# Designing a minibinder against DinB

The target was the bacterial damage-inducible protein DinB.

Target sequence: MLAVQARDMAAYNRWMNQRMYAVCAELSDSERKKDTGAFFKSIHGTLNHILLGDKIWLGRFLGKPFQASDLGEELHSEFETLWEDRAATDEIIASWAAALTDSELASKLEYTSLVNPSTRKYEMWLVVAHFFNHQTHHRGQITTLLSQCGQDIGVTDIIWLPDVVERNV

Starting binder: QPLSEYARNPKMQAAAREMAEKSAERNGGSLDEGDLARLIKFVSLQMDIPSRDARQLVDVVRQ

Computed backbone of the complex, before any changes:
């Protein structure tokens, strides 16, 4: 993975989240929280899971471990607070990706967890790939749930990301 | 079945117990099979351990 690829994936993440949350905002709170049998039960549950995964991994990348044990698996019960935290987290992801170098991606990430003190060591490019893949996997679950509610977020292909389209004209 | 080093760790047990308690509170006081699967995935993510070890840990703390 090149640093430019990580930056494109960070931009894709933000672009998808802005549009996805705007569509989710058209639903009532009860519709977002309805247990539809999805793995994380509801749209709201799945949105919380994506944000939780992002915060945990971003904490590892930045050397500022995130501990969610006090919060449990649900970061936010209120959709507006969830949306504000998603937007703030996306700015942090974009800034982190802007500072990534090819040299860092070719190296290994080493970290410890506050809960599990064992030292972990991974190929940086692999865990960065995992980070963005996890987002896309669960966003795919949300687009299915939204479609079942008669909602459509529009284009999801990364090749239509505005910066990608603009630089290839 | 021998417990992994993770499932025997008192600090990890304490953290997993807290996670299990919070999950039960959100799910009406108890955990069904789907609730357990989600809890195990949450523990695995938080502790950076395989799902097999997270299951052992959850089983130990739920008694």
């Amino acid at each position: 993975m090149l640093a430019v690829q990580a930056r494109d994936m960070a931009a894709y993440n933000r672009w998808m989240n802005q549009r996805m949350y705007a569509v989710c905002a058209e639903l009532s709170d009860s519709e977002r929280k309805k247990d539809t049998g999805a793995f994380f039960k509801s749209i709201h549950g799945t949105l919380n899971h994506i944000l939780l995964g992002d915060k945990i991994w971003l904490g590892r990348f930045l050397g500022k471990p995130f501990q969610a044990s006090d919060l449990g698996e649900e970061l936010h019960s209120e959709f507006e607070t969830l949306w504000e935290d998603r937007a703030a987290t996306d700015e942090i992801i974009a800034s982190w990706a802007a500072a990534l170098t090819d040299s860092e991606l070719a190296s290994k990430l080493e970290y410890t967890s506050l809960v599990n003190p064992s030292t972990r060591k991974y190929e940086m490019w692999l865990v960065v790939a995992h980070f963005f893949n996890h987002q896309t996997h669960h966003r795919g679950q949300i687009t299915t749930l939204l479609s079942q509610c008669g909602q459509d977020i529009g284009v999801t292909d990364i090749i239509w990301l505005p910066d990608v389209v603009e630089r290839n004209v | 079945q021998p417990l992994s080093e993770y499932a025997r760790n008192p600090k990890m047990q304490a953290a997993a117990r807290e996670m299990a308690e919070k999950s039960a509170e959100r799910n009406g006081g108890s955990l069904d099979e789907g609730d357990l699967a989600r809890l195990i995935k949450f523990v695995s993510l938080q502790m950076d351990i395989p799902s097999r070890d997270a299951r052992q840990l959850v089983d130990v703390v739920r008694q």

All structures and binding effects described here came from modeling, and none was tested by experiment.

## 1. Lys22Glu, Ser23Arg and Gln46Met

Together, Lys22Glu, Ser23Arg and Gln46Met were predicted to impair binding severely. In the starting design, helix 1 brought Lys22 near the target's Asp70 and let Ser23 hydrogen-bond to its Glu73, while Gln46 in helix 2 rested against target Ile56 and Ala68. The new design could not be placed reliably, leaving the cause unclear, though a glutamate beside that acidic loop may have been repelled.

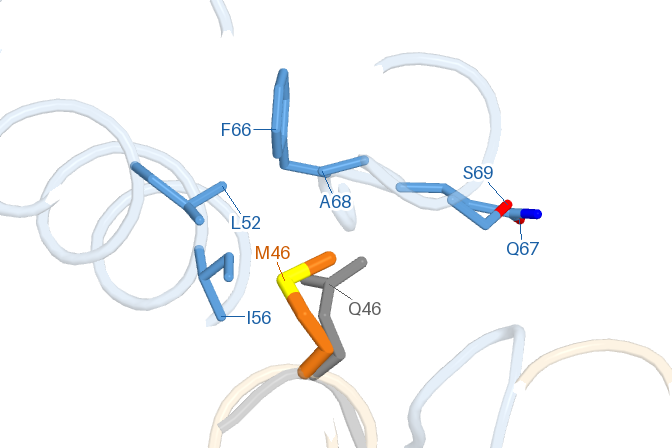
Gln46Met laid onto the earlier pose near target Ile56 and Ala68, with the old side chain gray, the new one orange and target residues blue. Each close-up shows one of several predicted models, with close polar atoms joined by dashes; a bond that most other predictions lack is treated as absent in the text.

## 2. Tyr6Phe and Phe42Tyr

The pair Tyr6Phe and Phe42Tyr was computed to be favorable and became the incumbent. Tyr42, in helix 2, stayed against target Leu52 and added hydrogen bonds to the backbone of Leu71 and Gly72, plausibly because a hydroxyl suits a loop with exposed peptide groups. In the binder's N-terminal loop, Phe6 traded a hydrogen bond to target Arg120 for contact with Asn116. Neither change was tested alone.

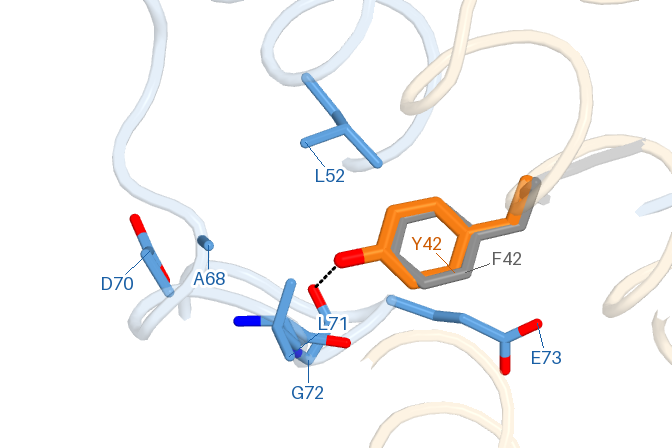
Phe42Tyr beside target Leu52, Leu71, Gly72 and Glu73.

## 3. Met12Gln and Asp48Asn

Met12Gln with Asp48Asn was predicted to impair binding greatly. In helix 1, Gln12 replaced methionine's contact along target Val115 to Pro117 with a hydrogen bond to the Val115 backbone. In the loop after helix 2, Asn48 kept the hydrogen bonds to target Tyr111 and Tyr122 but, being neutral, lost the salt bridge to Arg120. Either loss could have contributed.

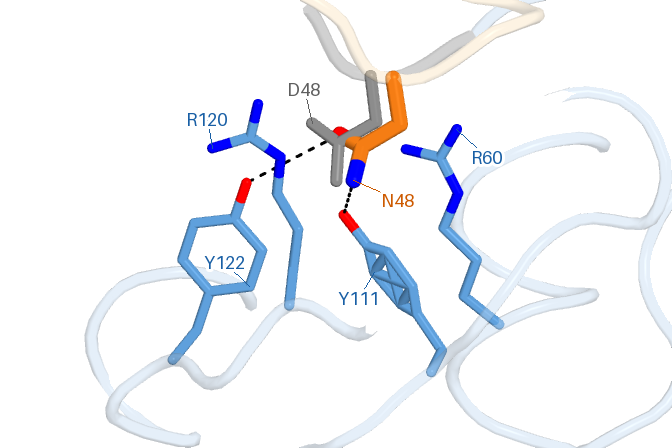
Asp48Asn among target Arg60, Tyr111, Arg120 and Tyr122.

## 4. Leu39Ser and Leu45Phe

Leu39Ser and Leu45Phe, both in helix 2, were computed to be strongly unfavorable. Leu39 had bonded to target Glu73 through its backbone, and Leu45 had lain against Ile56 on a target helix. No dependable complex emerged. A rigid ring may have fitted poorly at 45, or serine may have weakened the binder's own helix.

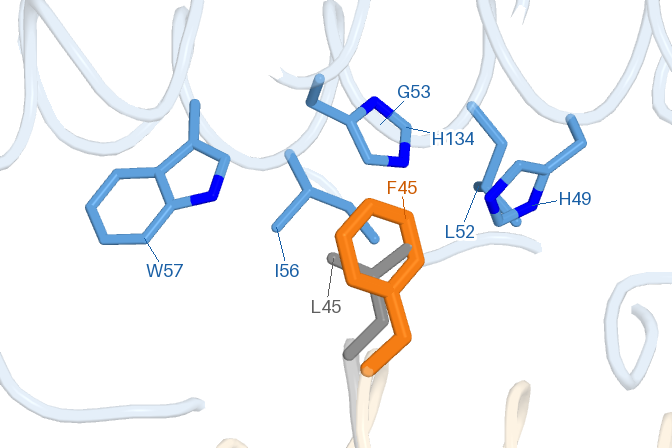
Leu45Phe near target His49, Leu52 and Ile56.

## 5. Ser23Pro and Asp48Gly

A large impairment of binding was predicted for Ser23Pro with Asp48Gly. The design's position on the target was uncertain, so the explanation rested on chemistry. Proline tends to break helices and could not reproduce Ser23's hydrogen bond to target Glu73, while glycine removed the carboxylate that had engaged target Tyr111, Arg120 and Tyr122.

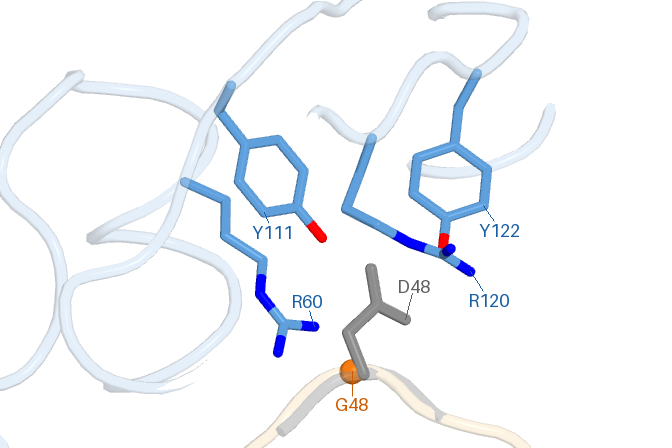
Asp48Gly laid onto the earlier pose near target Arg60, Tyr111, Arg120 and Tyr122.

## 6. Phe6Glu and Gly34Arg

Phe6Glu and Gly34Arg were predicted to improve binding, and both were carried forward. Glu6 hydrogen-bonded to target Asn116 and Ser118 and formed a salt bridge with Arg120. In helix 2, where glycine had made no lasting contact, Arg34 reached target Asp35 and the backbone of Ala38. Each new charge met an opposite one, so both may have helped.

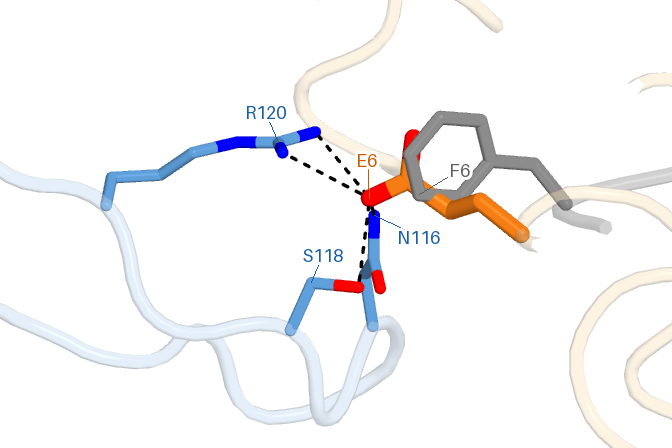
Phe6Glu beside target Asn116, Ser118 and Arg120.

## 7. Ser23Asn, Arg26Glu and Arg34Glu

The combination of Ser23Asn, Arg26Glu and Arg34Glu was computed to be unfavorable. Arg26, in helix 1, had formed salt bridges with target Asp70, Glu73 and Glu74, whereas Glu26 only grazed that loop. Glu34 lost hold of target Asp35 and Ala38. Reversing charges beside acidic residues probably outweighed Asn23's new hydrogen bond to target Glu73.

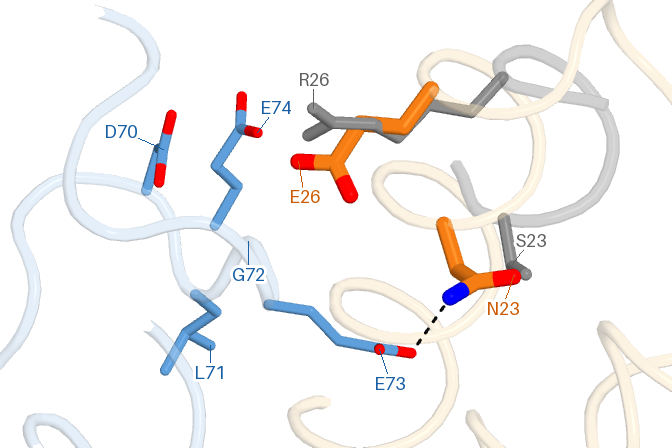
Arg26Glu and Ser23Asn along the target loop from Asp70 to Glu74.

## 8. Glu6Asp and Arg34Glu

Binding was predicted to be sharply impaired by Glu6Asp with Arg34Glu. The shorter Asp6 retained the salt bridge to target Arg120 but no longer hydrogen-bonded to Asn116 or Ser118. Glu34 again found no stable partner, consistent with repulsion from the target's Asp35.

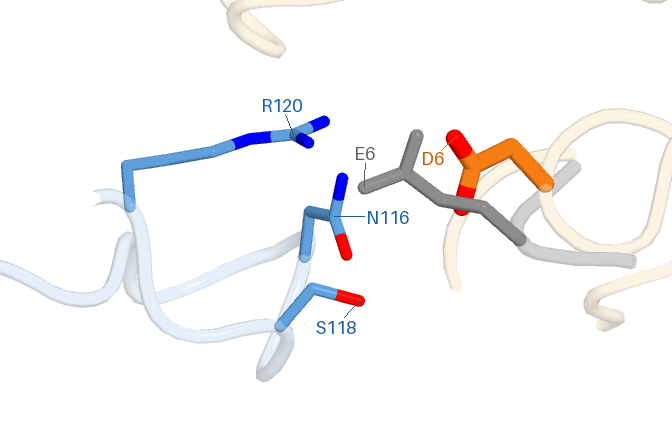
Glu6Asp beside target Asn116, Ser118 and Arg120.

## 9. Arg26Phe, Asp35Thr and Asp48Gln

Arg26Phe, Asp35Thr and Asp48Gln together were computed to be highly unfavorable. Modeling did not settle on a binding mode. The binder's Asp35 had only brushed target Lys41, so likelier causes were the charges removed from Arg26, which had paired with the acidic loop, and from Asp48, which had bridged target Arg60 and Arg120.

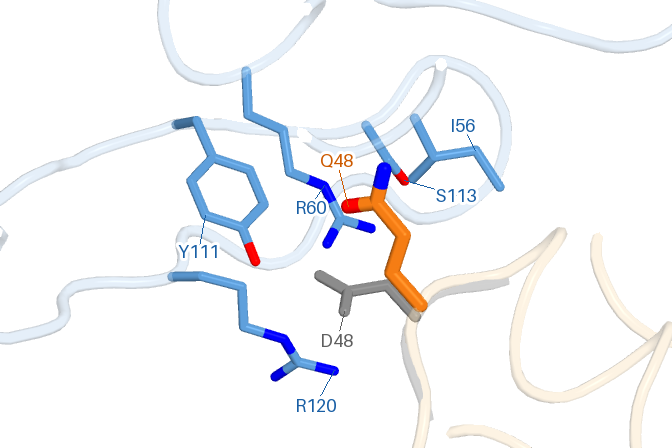
Asp48Gln laid onto the earlier pose near target Arg60, Tyr111 and Arg120.

## 10. Glu6Tyr, Glu18Lys and Lys41Tyr

Improved binding was predicted for Glu6Tyr, Glu18Lys and Lys41Tyr, making this design the incumbent. In helix 2, Tyr41 preserved lysine's contact with target Phe39 and Phe40 and also reached and hydrogen-bonded to His49. A ring with a polar tip seemed well suited to this aromatic patch. Tyr6 kept a hydrogen bond to target Ser118 but gave up those to Asn116 and the Arg120 salt bridge. Position 18, in helix 1, had no persistent target contact before or after.

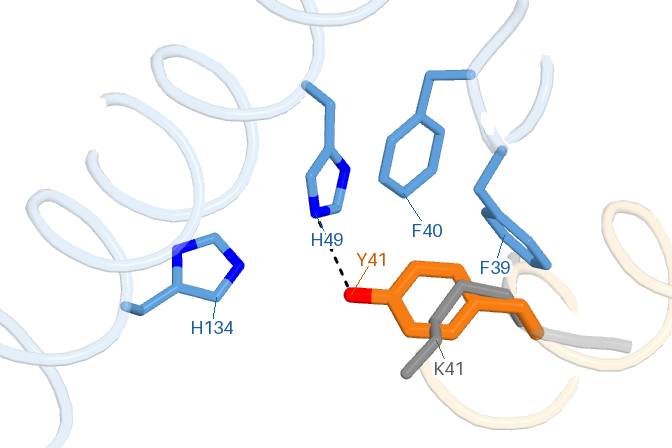
Lys41Tyr among target Phe39, Phe40, His49 and His134.

## 11. Tyr6Trp and Ile49Val

Tyr6Trp with Ile49Val was predicted to impair binding. Trp6 hydrogen-bonded to target Asn116 as well as Ser118 and leaned on Arg120, while loop position 49 remained peripheral. These local contacts did not explain the result, although elsewhere binder Arg26 and Tyr42 both lost contact with target Gly72.

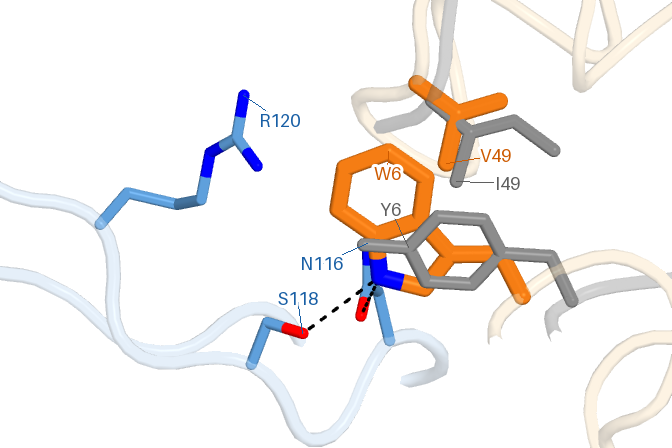
Tyr6Trp and Ile49Val near target Asn116, Ser118 and Arg120.

## 12. Arg26Ala, Tyr42Trp and Ile49Val

Arg26Ala, Tyr42Trp and Ile49Val were computed to be unfavorable as a set. Alanine surrendered the salt bridge to target Asp70 and the hydrogen bond to the Gly72 backbone. The bulkier Trp42 left target Phe40 and Leu71 for Ser69 and Glu73, and neighboring Tyr41 lost its bond to target His49, suggesting a disturbed fit. Val49 stayed marginal.

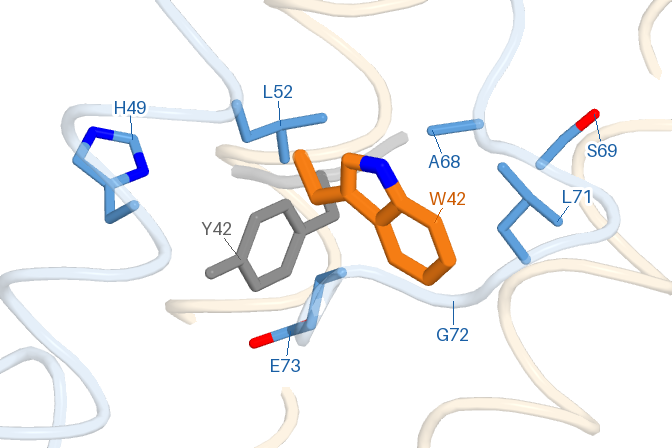
Tyr42Trp near target Ser69, Leu71, Gly72 and Glu73.

## 13. Arg26His and Tyr41Ala

The changes Arg26His and Tyr41Ala were predicted to impair binding substantially. Shorter and mostly neutral, His26 lay against target Glu73 and Glu74 without arginine's bonds to Asp70 and Gly72. Ala41 touched target Phe39 but could not reach Phe40 or His49, probably leaving the aromatic patch poorly covered.

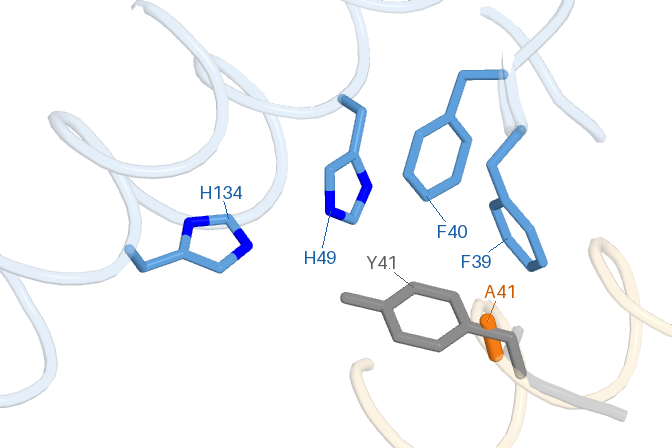
Tyr41Ala facing target Phe39, Phe40 and His49.

## 14. Tyr6Phe, Lys22Leu and Leu45Tyr

A strongly unfavorable effect was computed for Tyr6Phe, Lys22Leu and Leu45Tyr. Tyr45 retained target Ile56 but exchanged Leu71 for His49 and Gly53, again hinting that a ring fitted poorly here. Leu22 put a nonpolar group against target Asp70. Phe6 lost the hydrogen bond to target Ser118, though it had also appeared in the favorable design 2.

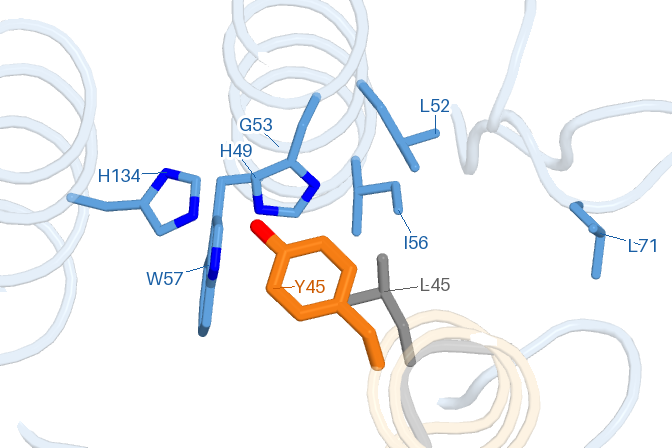
Leu45Tyr among target His49, Gly53, Ile56 and Leu71.

## 15. Leu45Met and Gln46Leu

Leu45Met with Gln46Leu was predicted to impair binding. Met45 spread along the target helix from His49 to Ile56 but left Leu71. Leu46 touched target Ile56, Ala68 and Ser69, yet could not make glutamine's hydrogen bonds to the Ala68 and Leu71 backbone. The added nonpolar contact apparently did not compensate for a looser hold on that loop.

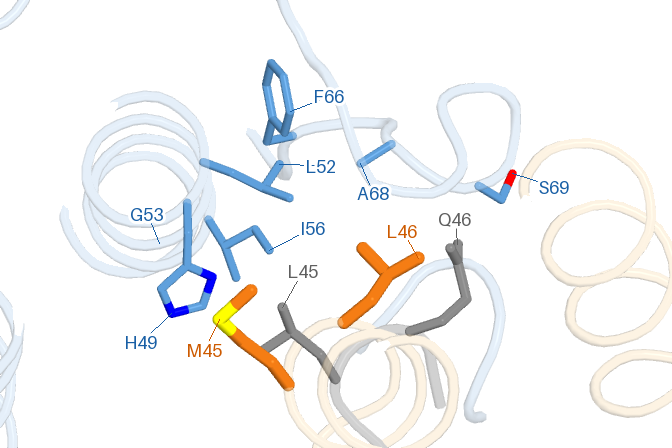
Gln46Leu and Leu45Met near target Leu52, Ile56, Ala68 and Ser69.

## 16. Tyr41Phe and Tyr42Leu

Tyr41Phe and Tyr42Leu were computed to be unfavorable. Phe41 still met target Phe39, Phe40 and His49 but lacked the hydroxyl that had bonded to His49. The smaller Leu42 touched Glu73 on the target in place of Phe40, Leu71 and Gly72. The cost of each loss could not be separated.

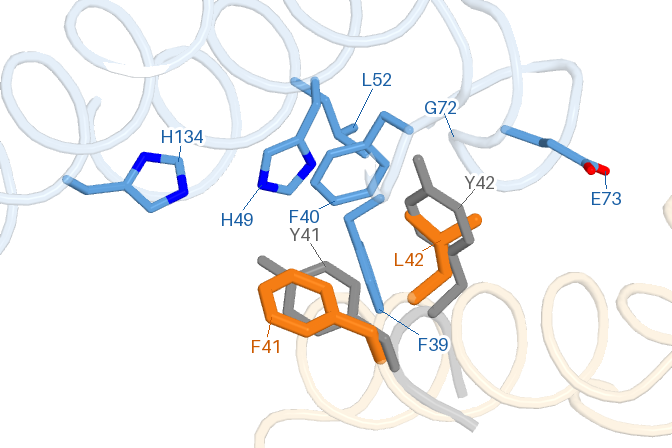
Tyr41Phe and Tyr42Leu near target Phe39, Phe40, His49 and Glu73.

## 17. Lys22His and Arg34His

Impaired binding was predicted for Lys22His with Arg34His. His22 remained against target Asp70, but His34 lost arginine's contacts with target Asp35, Gly37 and Ala38. Like glycine and glutamate at 34, histidine lacked the long, positively charged side chain that this loop appeared to favor.

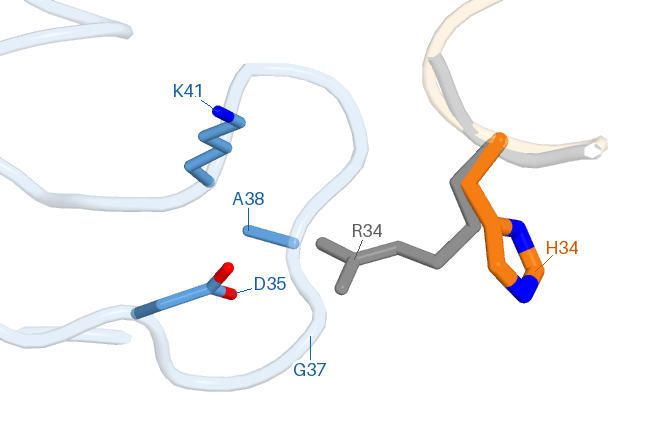
Arg34His near target Asp35, Gly37 and Ala38.

## 18. Ala37Arg and Ile49Phe

Ala37Arg with Ile49Phe was computed to be markedly unfavorable. Ala37, in helix 2, had sat against target Phe39, which the much larger arginine only skimmed. Phe49, like isoleucine, made just glancing contact with target Asn116 and Arg120. Binder Lys11 and Arg26 lost hydrogen bonds to the target's backbone, but the contacts did not readily account for so large an effect.

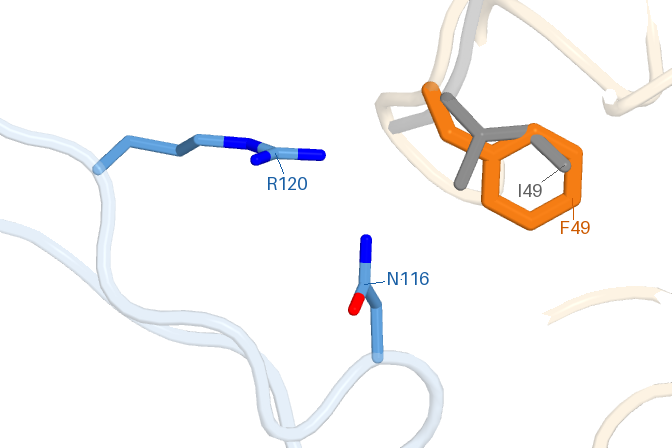
Ile49Phe near target Asn116 and Arg120.

## The final design and what DinB wants

Design 10 was the best overall, with a confidently modeled interface and far better predicted binding than the start. It retained Glu18Lys, Gly34Arg, Lys41Tyr and Phe42Tyr, with position 6 back at tyrosine.

Final binder: QPLSEYARNPKMQAAARKMAEKSAERNGGSLDERDLARLIYYVSLQMDIPSRDARQLVDVVRQ

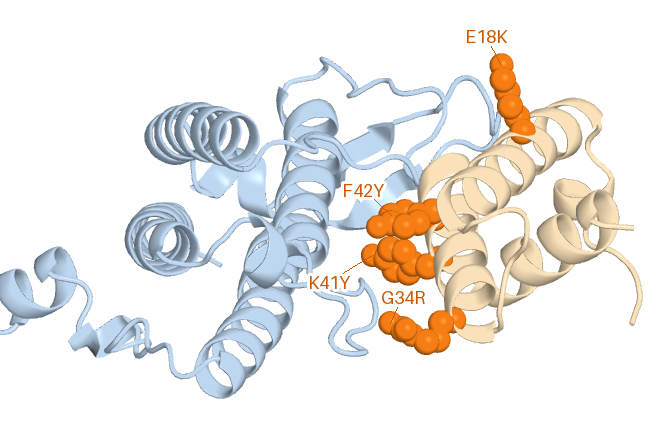
The final complex, with the target pale blue, the binder pale orange and side chains that differ from the start as orange spheres.

Because changes always came in groups, each positional preference was an inference. At the center of the interface, the predictions favored tyrosine at binder position 41 against target Phe39, Phe40 and His49, and tyrosine at 42 against Phe40, Leu71 and Gly72. They also favored leucine at 45 between target Ile56 and Leu71, and glutamine at 46 for hydrogen bonds to the loop backbone.

Around this center they favored matched charges: Arg26 at the target's acidic Asp70 loop, Arg34 at its Asp35, and Asp48 between its Arg60 and Arg120. Binder Met12 and Met47 covered target Val115, and the small Ala37 sat against target Phe39. Position 6 was more permissive, with phenylalanine, glutamate and tyrosine each appearing in a favorable design.

The predictions argued against removing or reversing the charges at 26, 34 and 48, stripping the ring or hydroxyl from 41, putting leucine or tryptophan at 42, placing an aromatic at 45 or a nonpolar residue at 46, and introducing proline into helix 1.